# Substitutions in a minibinder against a sigma 54-interacting transcriptional regulator

The target is a sigma 54-interacting transcriptional regulator from Enterobacteriaceae, possibly a single domain of it.

Target sequence: LNVLISGETGTGKELVAKAIHEASPRAVNPLVYLNCAALPESVAESELFGHVKGAVTGAISNRSGKFEMADNGTLFLDEIGELSLALQAKLLRVLQYGDIQRVGDDRSLRVDVRVLAAT

Starting binder sequence: MKLKIRKMTKEELKKTLQKLKEQGITLYPIADAKFDFVMIVELGKDKYAVIFFSKDGKDNEAYIVTIE

The two are predicted to dock like this:
Amino acid sequence: LNVLISGETGTGKELVAKAIHEASPRAVNPLVYLNCAALPESVAESELFGHVKGAVTGAISNRSGKFEMADNGTLFLDEIGELSLALQAKLLRVLQYGDIQRVGDDRSLRVDVRVLAAT
Amino acid sequence: MKLKIRKMTKEELKKTLQKLKEQGITLYPIADAKFDFVMIVELGKDKYAVIFFSKDGKDNEAYIVTIE
């Protein structure tokens, strides 16, 4: 099976992730990107799940996370091994149960996301 | 650019999953998942394993993808 990707630039992993998204039923919906490699644990958690006002130092407003941005679409998490074991465990629960919680909020948000993780 | 795709054997998949475990990746095995989950593992230059995890954790589909 051959798939032609015309005119594309990027890392090999990014090209593969884009091809998976574009070949899927979700192709018309967002492909949201997060590179896990350069983020402290609390920043990575807030990027993924968002936060409510006051939940972390400097949180002056509520913020949606990448999971919310990727709703009905695809979330590509590059360098997944850079996440702490604790954050990987939280992510595993999210993958299993389908609910996310913003940091500092105990209410669940339901999203429908395909997750692509790369090493 | 062109992607060349073939299915991974069960032995290739087993070895790849064990390698991920040794690297500290703890996101699998997943049972009863609500989200679709796919892992992209670099095997070498322009060569990747793409693992589509089944939601019940039983019959994962996996492919070798080569960029040419």

All structures and outcomes here come from comparing computed models, and none is measured.

## Design 1: Leu3→Val and Asp36→Ile

With Leu3→Val and Asp36→Ile, predicted affinity sinks far below that of the starting parent sequence. In the binder's first strand, valine loses leucine's backbone hydrogen bond to target Val3 and its contact with target Ile5. In the second, isoleucine gives up a salt bridge to target Arg114 and backbone pairing with target Val115. Either loss could contribute, and neither substitution is kept.

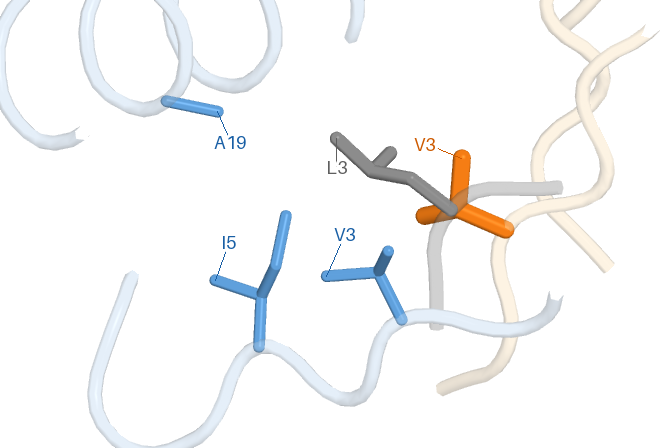
Binder Leu3→Val beside target Val3, Ile5 and Ala19, with the old side chain gray, the new one orange and target residues blue. The close-ups each come from a single predicted structure, whose polar contacts are dashed; the discussion ignores those that don't recur across predictions.

## Design 2: Lys34→Pro and Tyr48→Phe

Due to Lys34→Pro and Tyr48→Phe, the modelled interaction is undermined. Proline, which has no amide hydrogen and restricts the loop, loses lysine's backbone hydrogen bonds to target Leu95 and Gln96. Binder Phe48 covers target Gly12, Lys13 and Val16 as tyrosine does, so proline is the likelier cause. The parent sequence stays.

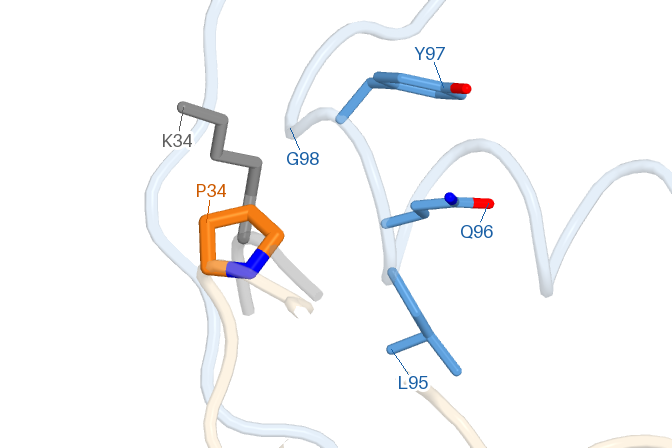
Binder Lys34→Pro beside target Leu95, Gln96, Tyr97 and Gly98.

## Design 3: Ile5→Met and Leu20→Arg

Should the binder carry Ile5→Met and Leu20→Arg, its affinity is expected to fall sharply. It docks differently: position 5 abandons backbone pairing with target Leu1 and pairs with target Ser6 instead. In the binder's helix, leucine grazes target Thr119, whereas arginine finds no lasting partner. The contacts do not reveal which substitution moves the binder, and both are dropped.

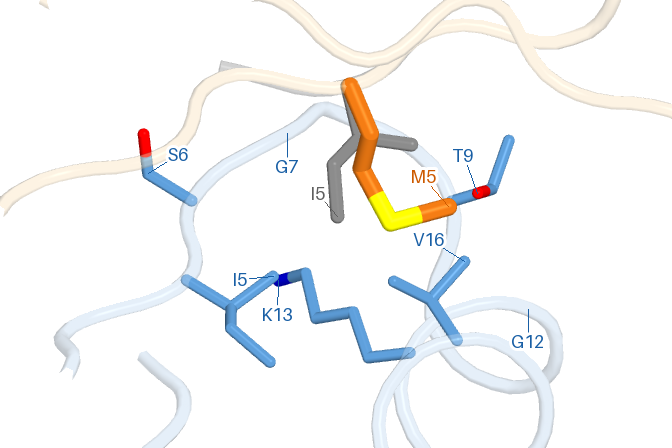
Binder Ile5→Met near target Ile5, Ser6, Lys13 and Val16, with the old binder overlaid on the new pose.

## Design 4: Thr26→Ser and Phe35→Trp

Following Thr26→Ser and Phe35→Trp, predicted affinity decreases relative to the parent sequence. Serine preserves the loop's hydrogen bonds to target Gln88. Tryptophan extends phenylalanine's contacts to target Val113 and Val115 and bonds to the backbone of target Val111, but loses backbone pairing with target Leu95. The larger ring may displace the loop. Neither substitution is retained.

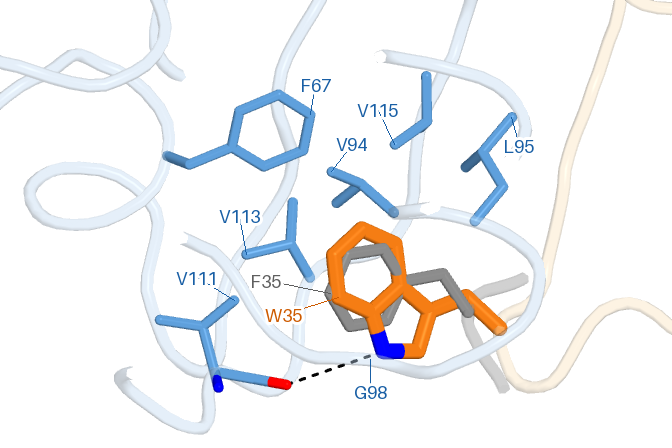
Binder Phe35→Trp among target Phe67, Val94, Leu95, Val111 and Val113.

## Design 5: Leu27→Ser and Phe52→Glu

The Leu27→Ser and Phe52→Glu changes hurt predicted binding. Leucine, in a binder loop, nestles among target Ile80, Gln88, Leu91 and Leu92. Small, polar serine reaches only the last, and neighboring backbone bonds to target Gln88 disappear. Glutamate forms a salt bridge with target Arg114 but leaves target Ile20. The charge pair apparently cannot repay the lost hydrophobic contact, and the parent sequence stands.

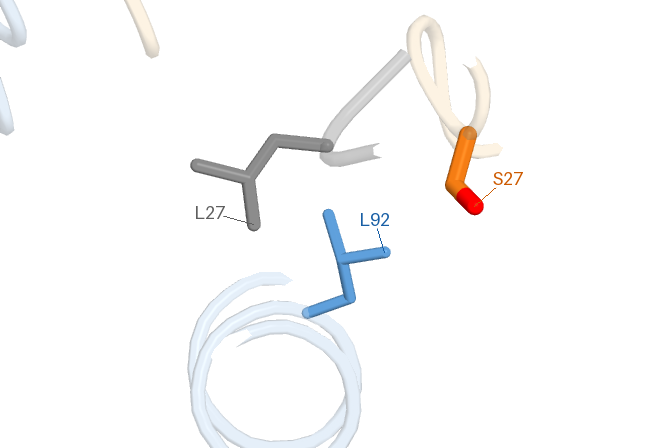
Binder Leu27→Ser near target Leu92, with the old binder overlaid on the new pose.

## Design 6: Ile40→Val and Val41→Thr

Once Ile40→Val and Val41→Thr are made, the binder is predicted to grip far more loosely than the parent sequence. Binder Ile40 lies against target Val16, Ala17, Ile20 and Ala118 while its backbone pairs with target Ala117 and Thr119. Binder Val41 only brushes the target. Neither replacement holds a stable contact, suggesting that this end of the second strand loses its anchor. Both are discarded.

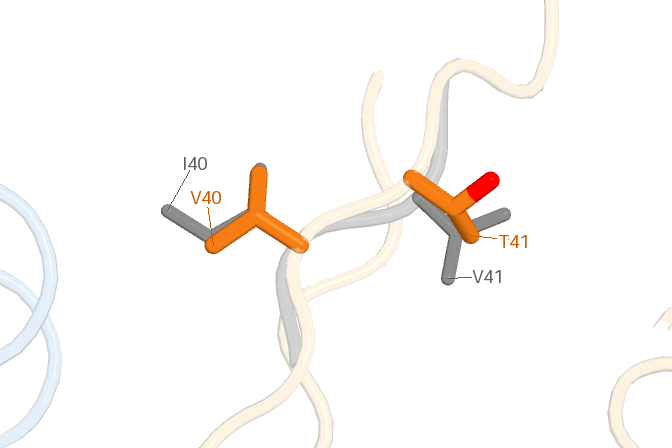
Binder Ile40→Val and Val41→Thr, with the old binder overlaid on the new pose and no target residue near enough to draw.

## Design 7: Ile40→His and Val65→Ile

The predicted affinity of the Ile40→His, Val65→Ile variant sinks below that of the parent sequence. Histidine keeps the strand pairing and bonds to the backbone of target Lys13, but loses target Ile20. Binder Ile65 gains firmer contact with target Val16. A polar ring may suit this hydrophobic patch poorly despite the added contacts. The parent sequence is unchanged.

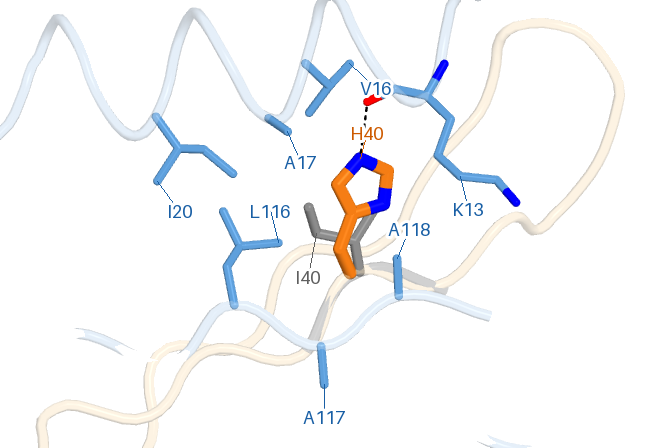
Binder Ile40→His beside target Lys13, Val16, Ala17, Ile20 and Ala118.

## Design 8: Ile25→Ala and Val50→His

Due to Ile25→Ala and Val50→His, the computed interaction is severely undermined. In the parent sequence, Ile25 rests on target Ile80 and Thr119, and Val50 skims target Val16 and Ile20. The variant cannot be placed reliably on the target, so lost packing and crowding by histidine are only guesses. Neither substitution carries forward.

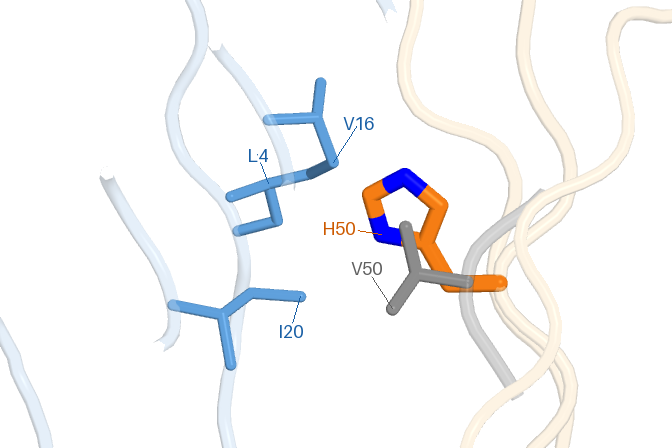
Binder Val50→His with target Leu4, Val16 and Ile20.

## Design 9: Leu27→Phe and Lys34→Arg

Should the binder carry Leu27→Phe and Lys34→Arg, its affinity is expected to hold roughly steady. Phenylalanine meets the same largely hydrophobic target residues as leucine. Arginine preserves the backbone bonds to target Leu95 and Gln96, though it approaches the like charge of target Arg110. Both loop positions seem to keep their roles, and the parent sequence stays.

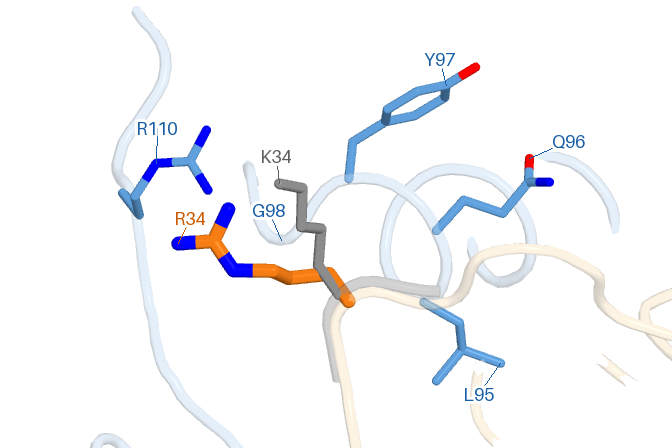
Binder Lys34→Arg beside target Leu95, Gln96, Tyr97 and Arg110.

## Design 10: Phe35→Asn and Asp36→Glu

Following Phe35→Asn and Asp36→Glu, predicted affinity increases over the parent sequence. Asparagine trades much of the ring's packing for hydrogen bonds to the backbone of target Val94 and Val113. The longer glutamate keeps the salt bridge to target Arg114, adds one to target Arg26 and gains backbone pairing with target Val113. This polar network plausibly secures the entry to the binder's second strand. Both substitutions join the parent sequence.

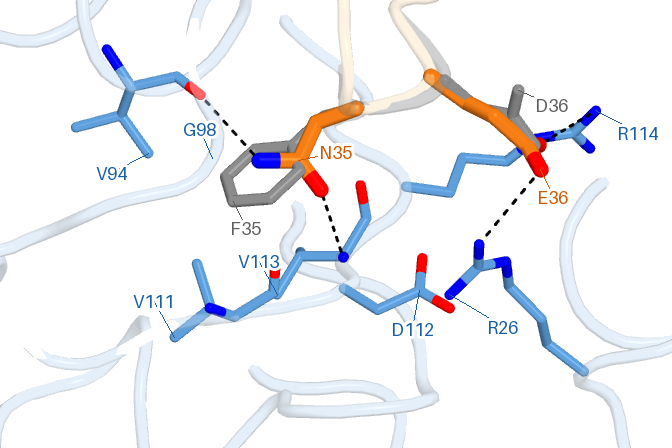
Binder Phe35→Asn and Asp36→Glu with target Arg26, Val94, Val113 and Arg114.

## Design 11: Asp32→Gly and Phe52→Tyr

The Asp32→Gly and Phe52→Tyr changes help predicted binding. Position 32 only grazes target Gln96 before and after, and either ring at 52, in the third strand, lies against target Ile20 and Arg114. The contacts do not explain the gain, although glycine might relax the loop. Both substitutions carry forward.

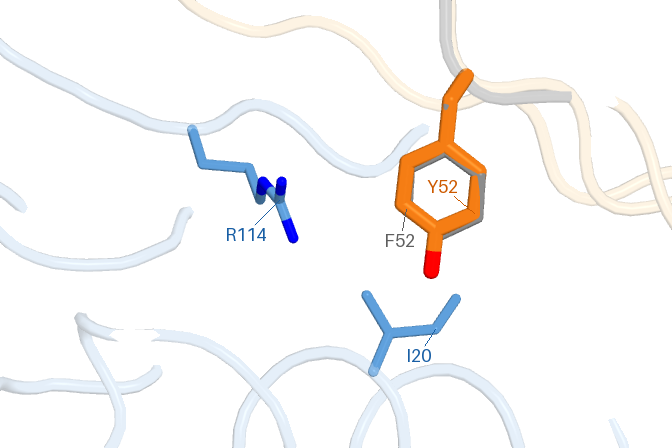
Binder Phe52→Tyr beside target Ile20 and Arg114.

## Design 12: Pro29→Phe and Ala33→Phe

Once Pro29→Phe and Ala33→Phe are made, the binder is expected to grip much more loosely than the parent sequence. Position 29 leaves target Leu92, and position 33 shifts from target Gln96 to Leu95. Binder Ile30 and Ala31 lose their backbone bonds to target Gln96, suggesting that the added bulk distorts the loop. Both substitutions are dropped.

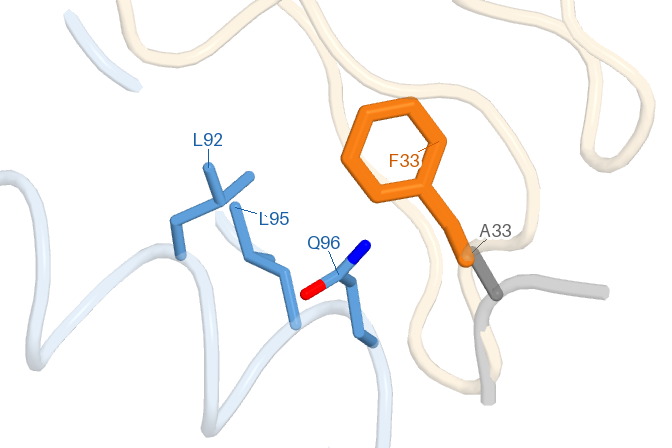
Binder Ala33→Phe near target Leu92, Leu95 and Gln96.

## Design 13: Ile30→Glu and Tyr52→Phe

With Ile30→Glu and Tyr52→Phe, predicted affinity rises above that of the parent sequence. Glutamate keeps the backbone bond to target Gln96, the restored phenylalanine still meets target Ile20 and Arg114, and binder Pro29 gains contact with target Leu95. A polar side chain may suit position 30, which here engages the target through its backbone, but its effect is not isolated. This design becomes the parent sequence.

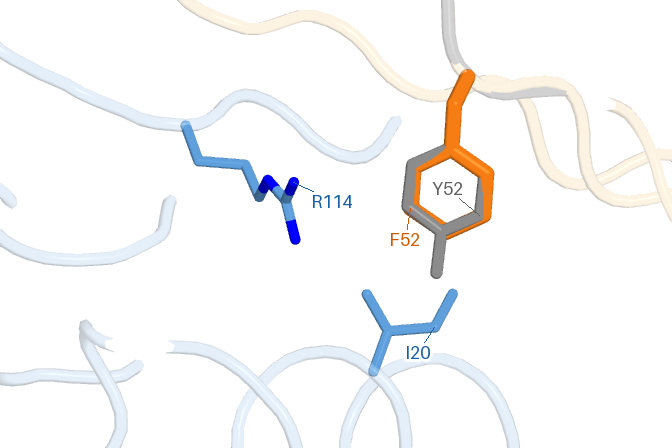
Binder Tyr52→Phe beside target Ile20 and Arg114.

## Design 14: Phe37→Gly and Glu42→Met

Due to Phe37→Gly and Glu42→Met, the modelled interaction is greatly undermined. Phenylalanine covers target Leu95, Val115 and Ala117, while glycine scarcely reaches the target and generally destabilizes strands. Binder Glu36 also loses backbone pairing with target Val113. Position 42 is peripheral in both forms, so the missing ring is the likelier cause. Neither substitution is kept.

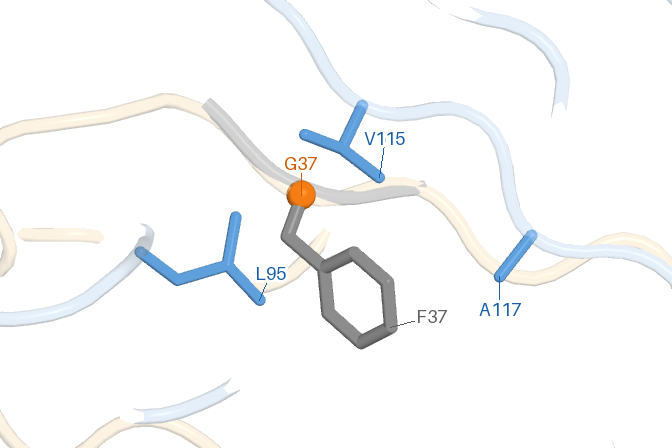
Binder Phe37→Gly with target Leu95, Val115 and Ala117.

## Design 15: Thr26→Asn and Glu42→Pro

Should the binder carry Thr26→Asn and Glu42→Pro, its predicted affinity holds about steady. Asparagine retains the backbone bond to target Gln88 but lacks threonine's side-chain bond. Proline settles more closely against target Lys13 and Thr119 than glutamate does. These effects may be small or may cancel, and the parent sequence stands.

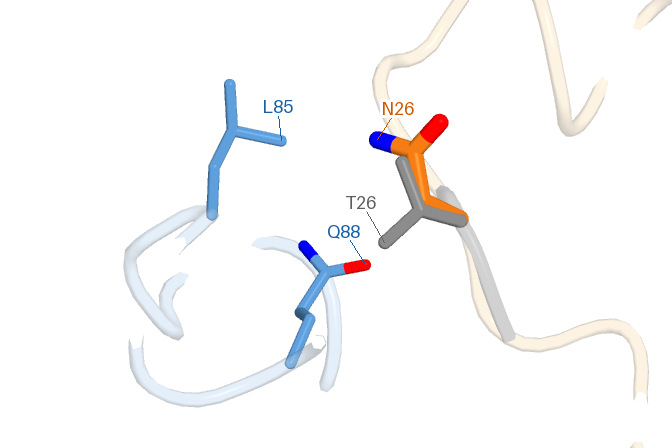
Binder Thr26→Asn near target Leu85 and Gln88.

## Design 16: Leu3→Glu and Lys34→Phe

Following Leu3→Glu and Lys34→Phe, computed affinity decreases steeply relative to the parent sequence. Glutamate loses leucine's hold on target Val3 and Ile5, plausibly because charge suits that nonpolar strand poorly. Phenylalanine keeps lysine's backbone bonds, but binder Glu30 and Ala31 release target Gln96. Either site may contribute, and both substitutions are discarded.

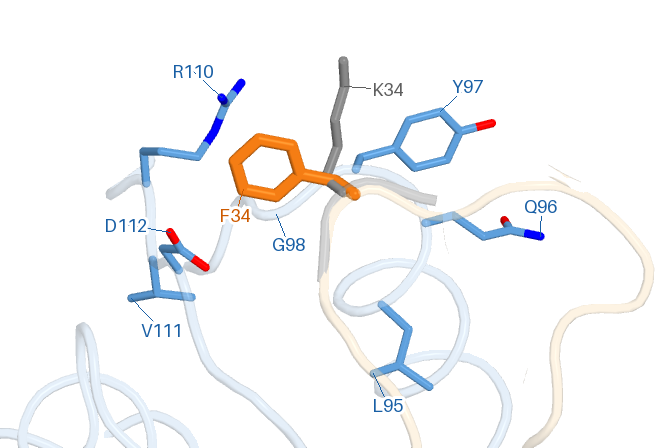
Binder Lys34→Phe beside target Gln96, Tyr97, Gly98 and Arg110.

## Design 17: Lys34→Ser and Glu36→Gln

The Lys34→Ser and Glu36→Gln changes hurt predicted binding. Serine preserves the backbone bonds but no longer leans on target Gln96. Neutral glutamine replaces the salt bridges to target Arg26 and Arg114 with a hydrogen bond to the latter, and loses pairing with target Val113. Since glutamine resembles glutamate in size, the missing charge probably matters. Neither substitution is retained.

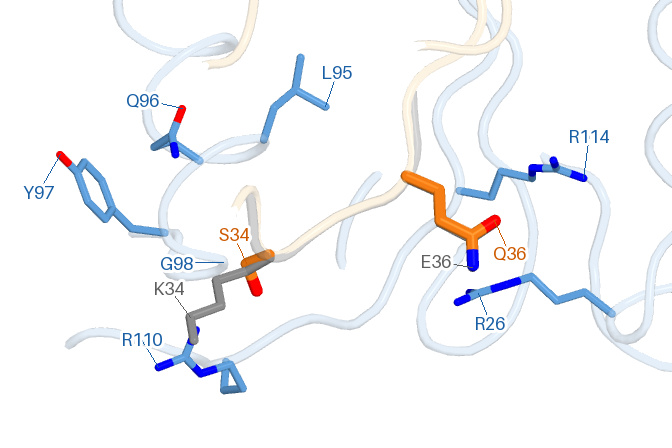
Binder Glu36→Gln and Lys34→Ser with target Arg26, Gln96, Tyr97 and Arg114.

## The resulting binder

Design 13 is the best overall, with predicted binding far stronger than at the start. It carries Ile30→Glu, Asp32→Gly, Phe35→Asn and Asp36→Glu, with position 52 back to phenylalanine.

Final binder sequence: MKLKIRKMTKEELKKTLQKLKEQGITLYPEAGAKNEFVMIVELGKDKYAVIFFSKDGKDNEAYIVTIE

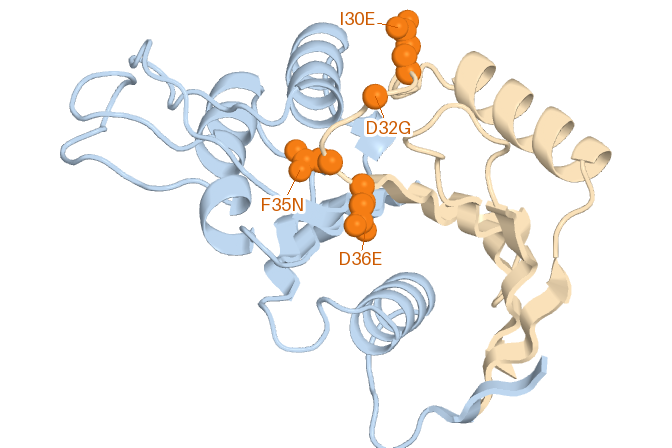
The final complex, with the target pale blue, the binder pale orange and side chains that differ from the start as orange spheres.

## What this target wants from a binder

The predictions favor backbone pairing supported by hydrophobic side chains. The binder's first strand pairs with target Leu1, Val3 and Ile5, and its second with the stretch from target Val113 to Thr119. Binder Leu3, Phe37 and Ile40 supply nonpolar bulk along these strands, and an aromatic ring at 52 covers target Ile20. In the loop, binder Ile25 and a large hydrophobic residue at 27 cover the patch around target Ile80.

The favored polar arrangement combines asparagine at binder position 35, bonding to the target's backbone, with glutamate at 36, bridging target Arg26 and Arg114. Designs with Gly32 and then Glu30 also fare better, although paired substitutions leave individual credit uncertain.

The predictions argue against shrinking the hydrophobic anchors or making them polar, removing the negative charge at binder position 36, placing proline at 34, and putting bulky rings at both 29 and 33. They favor side chains that leave the loop's backbone free to bond with target Gln88, Leu95 and Gln96.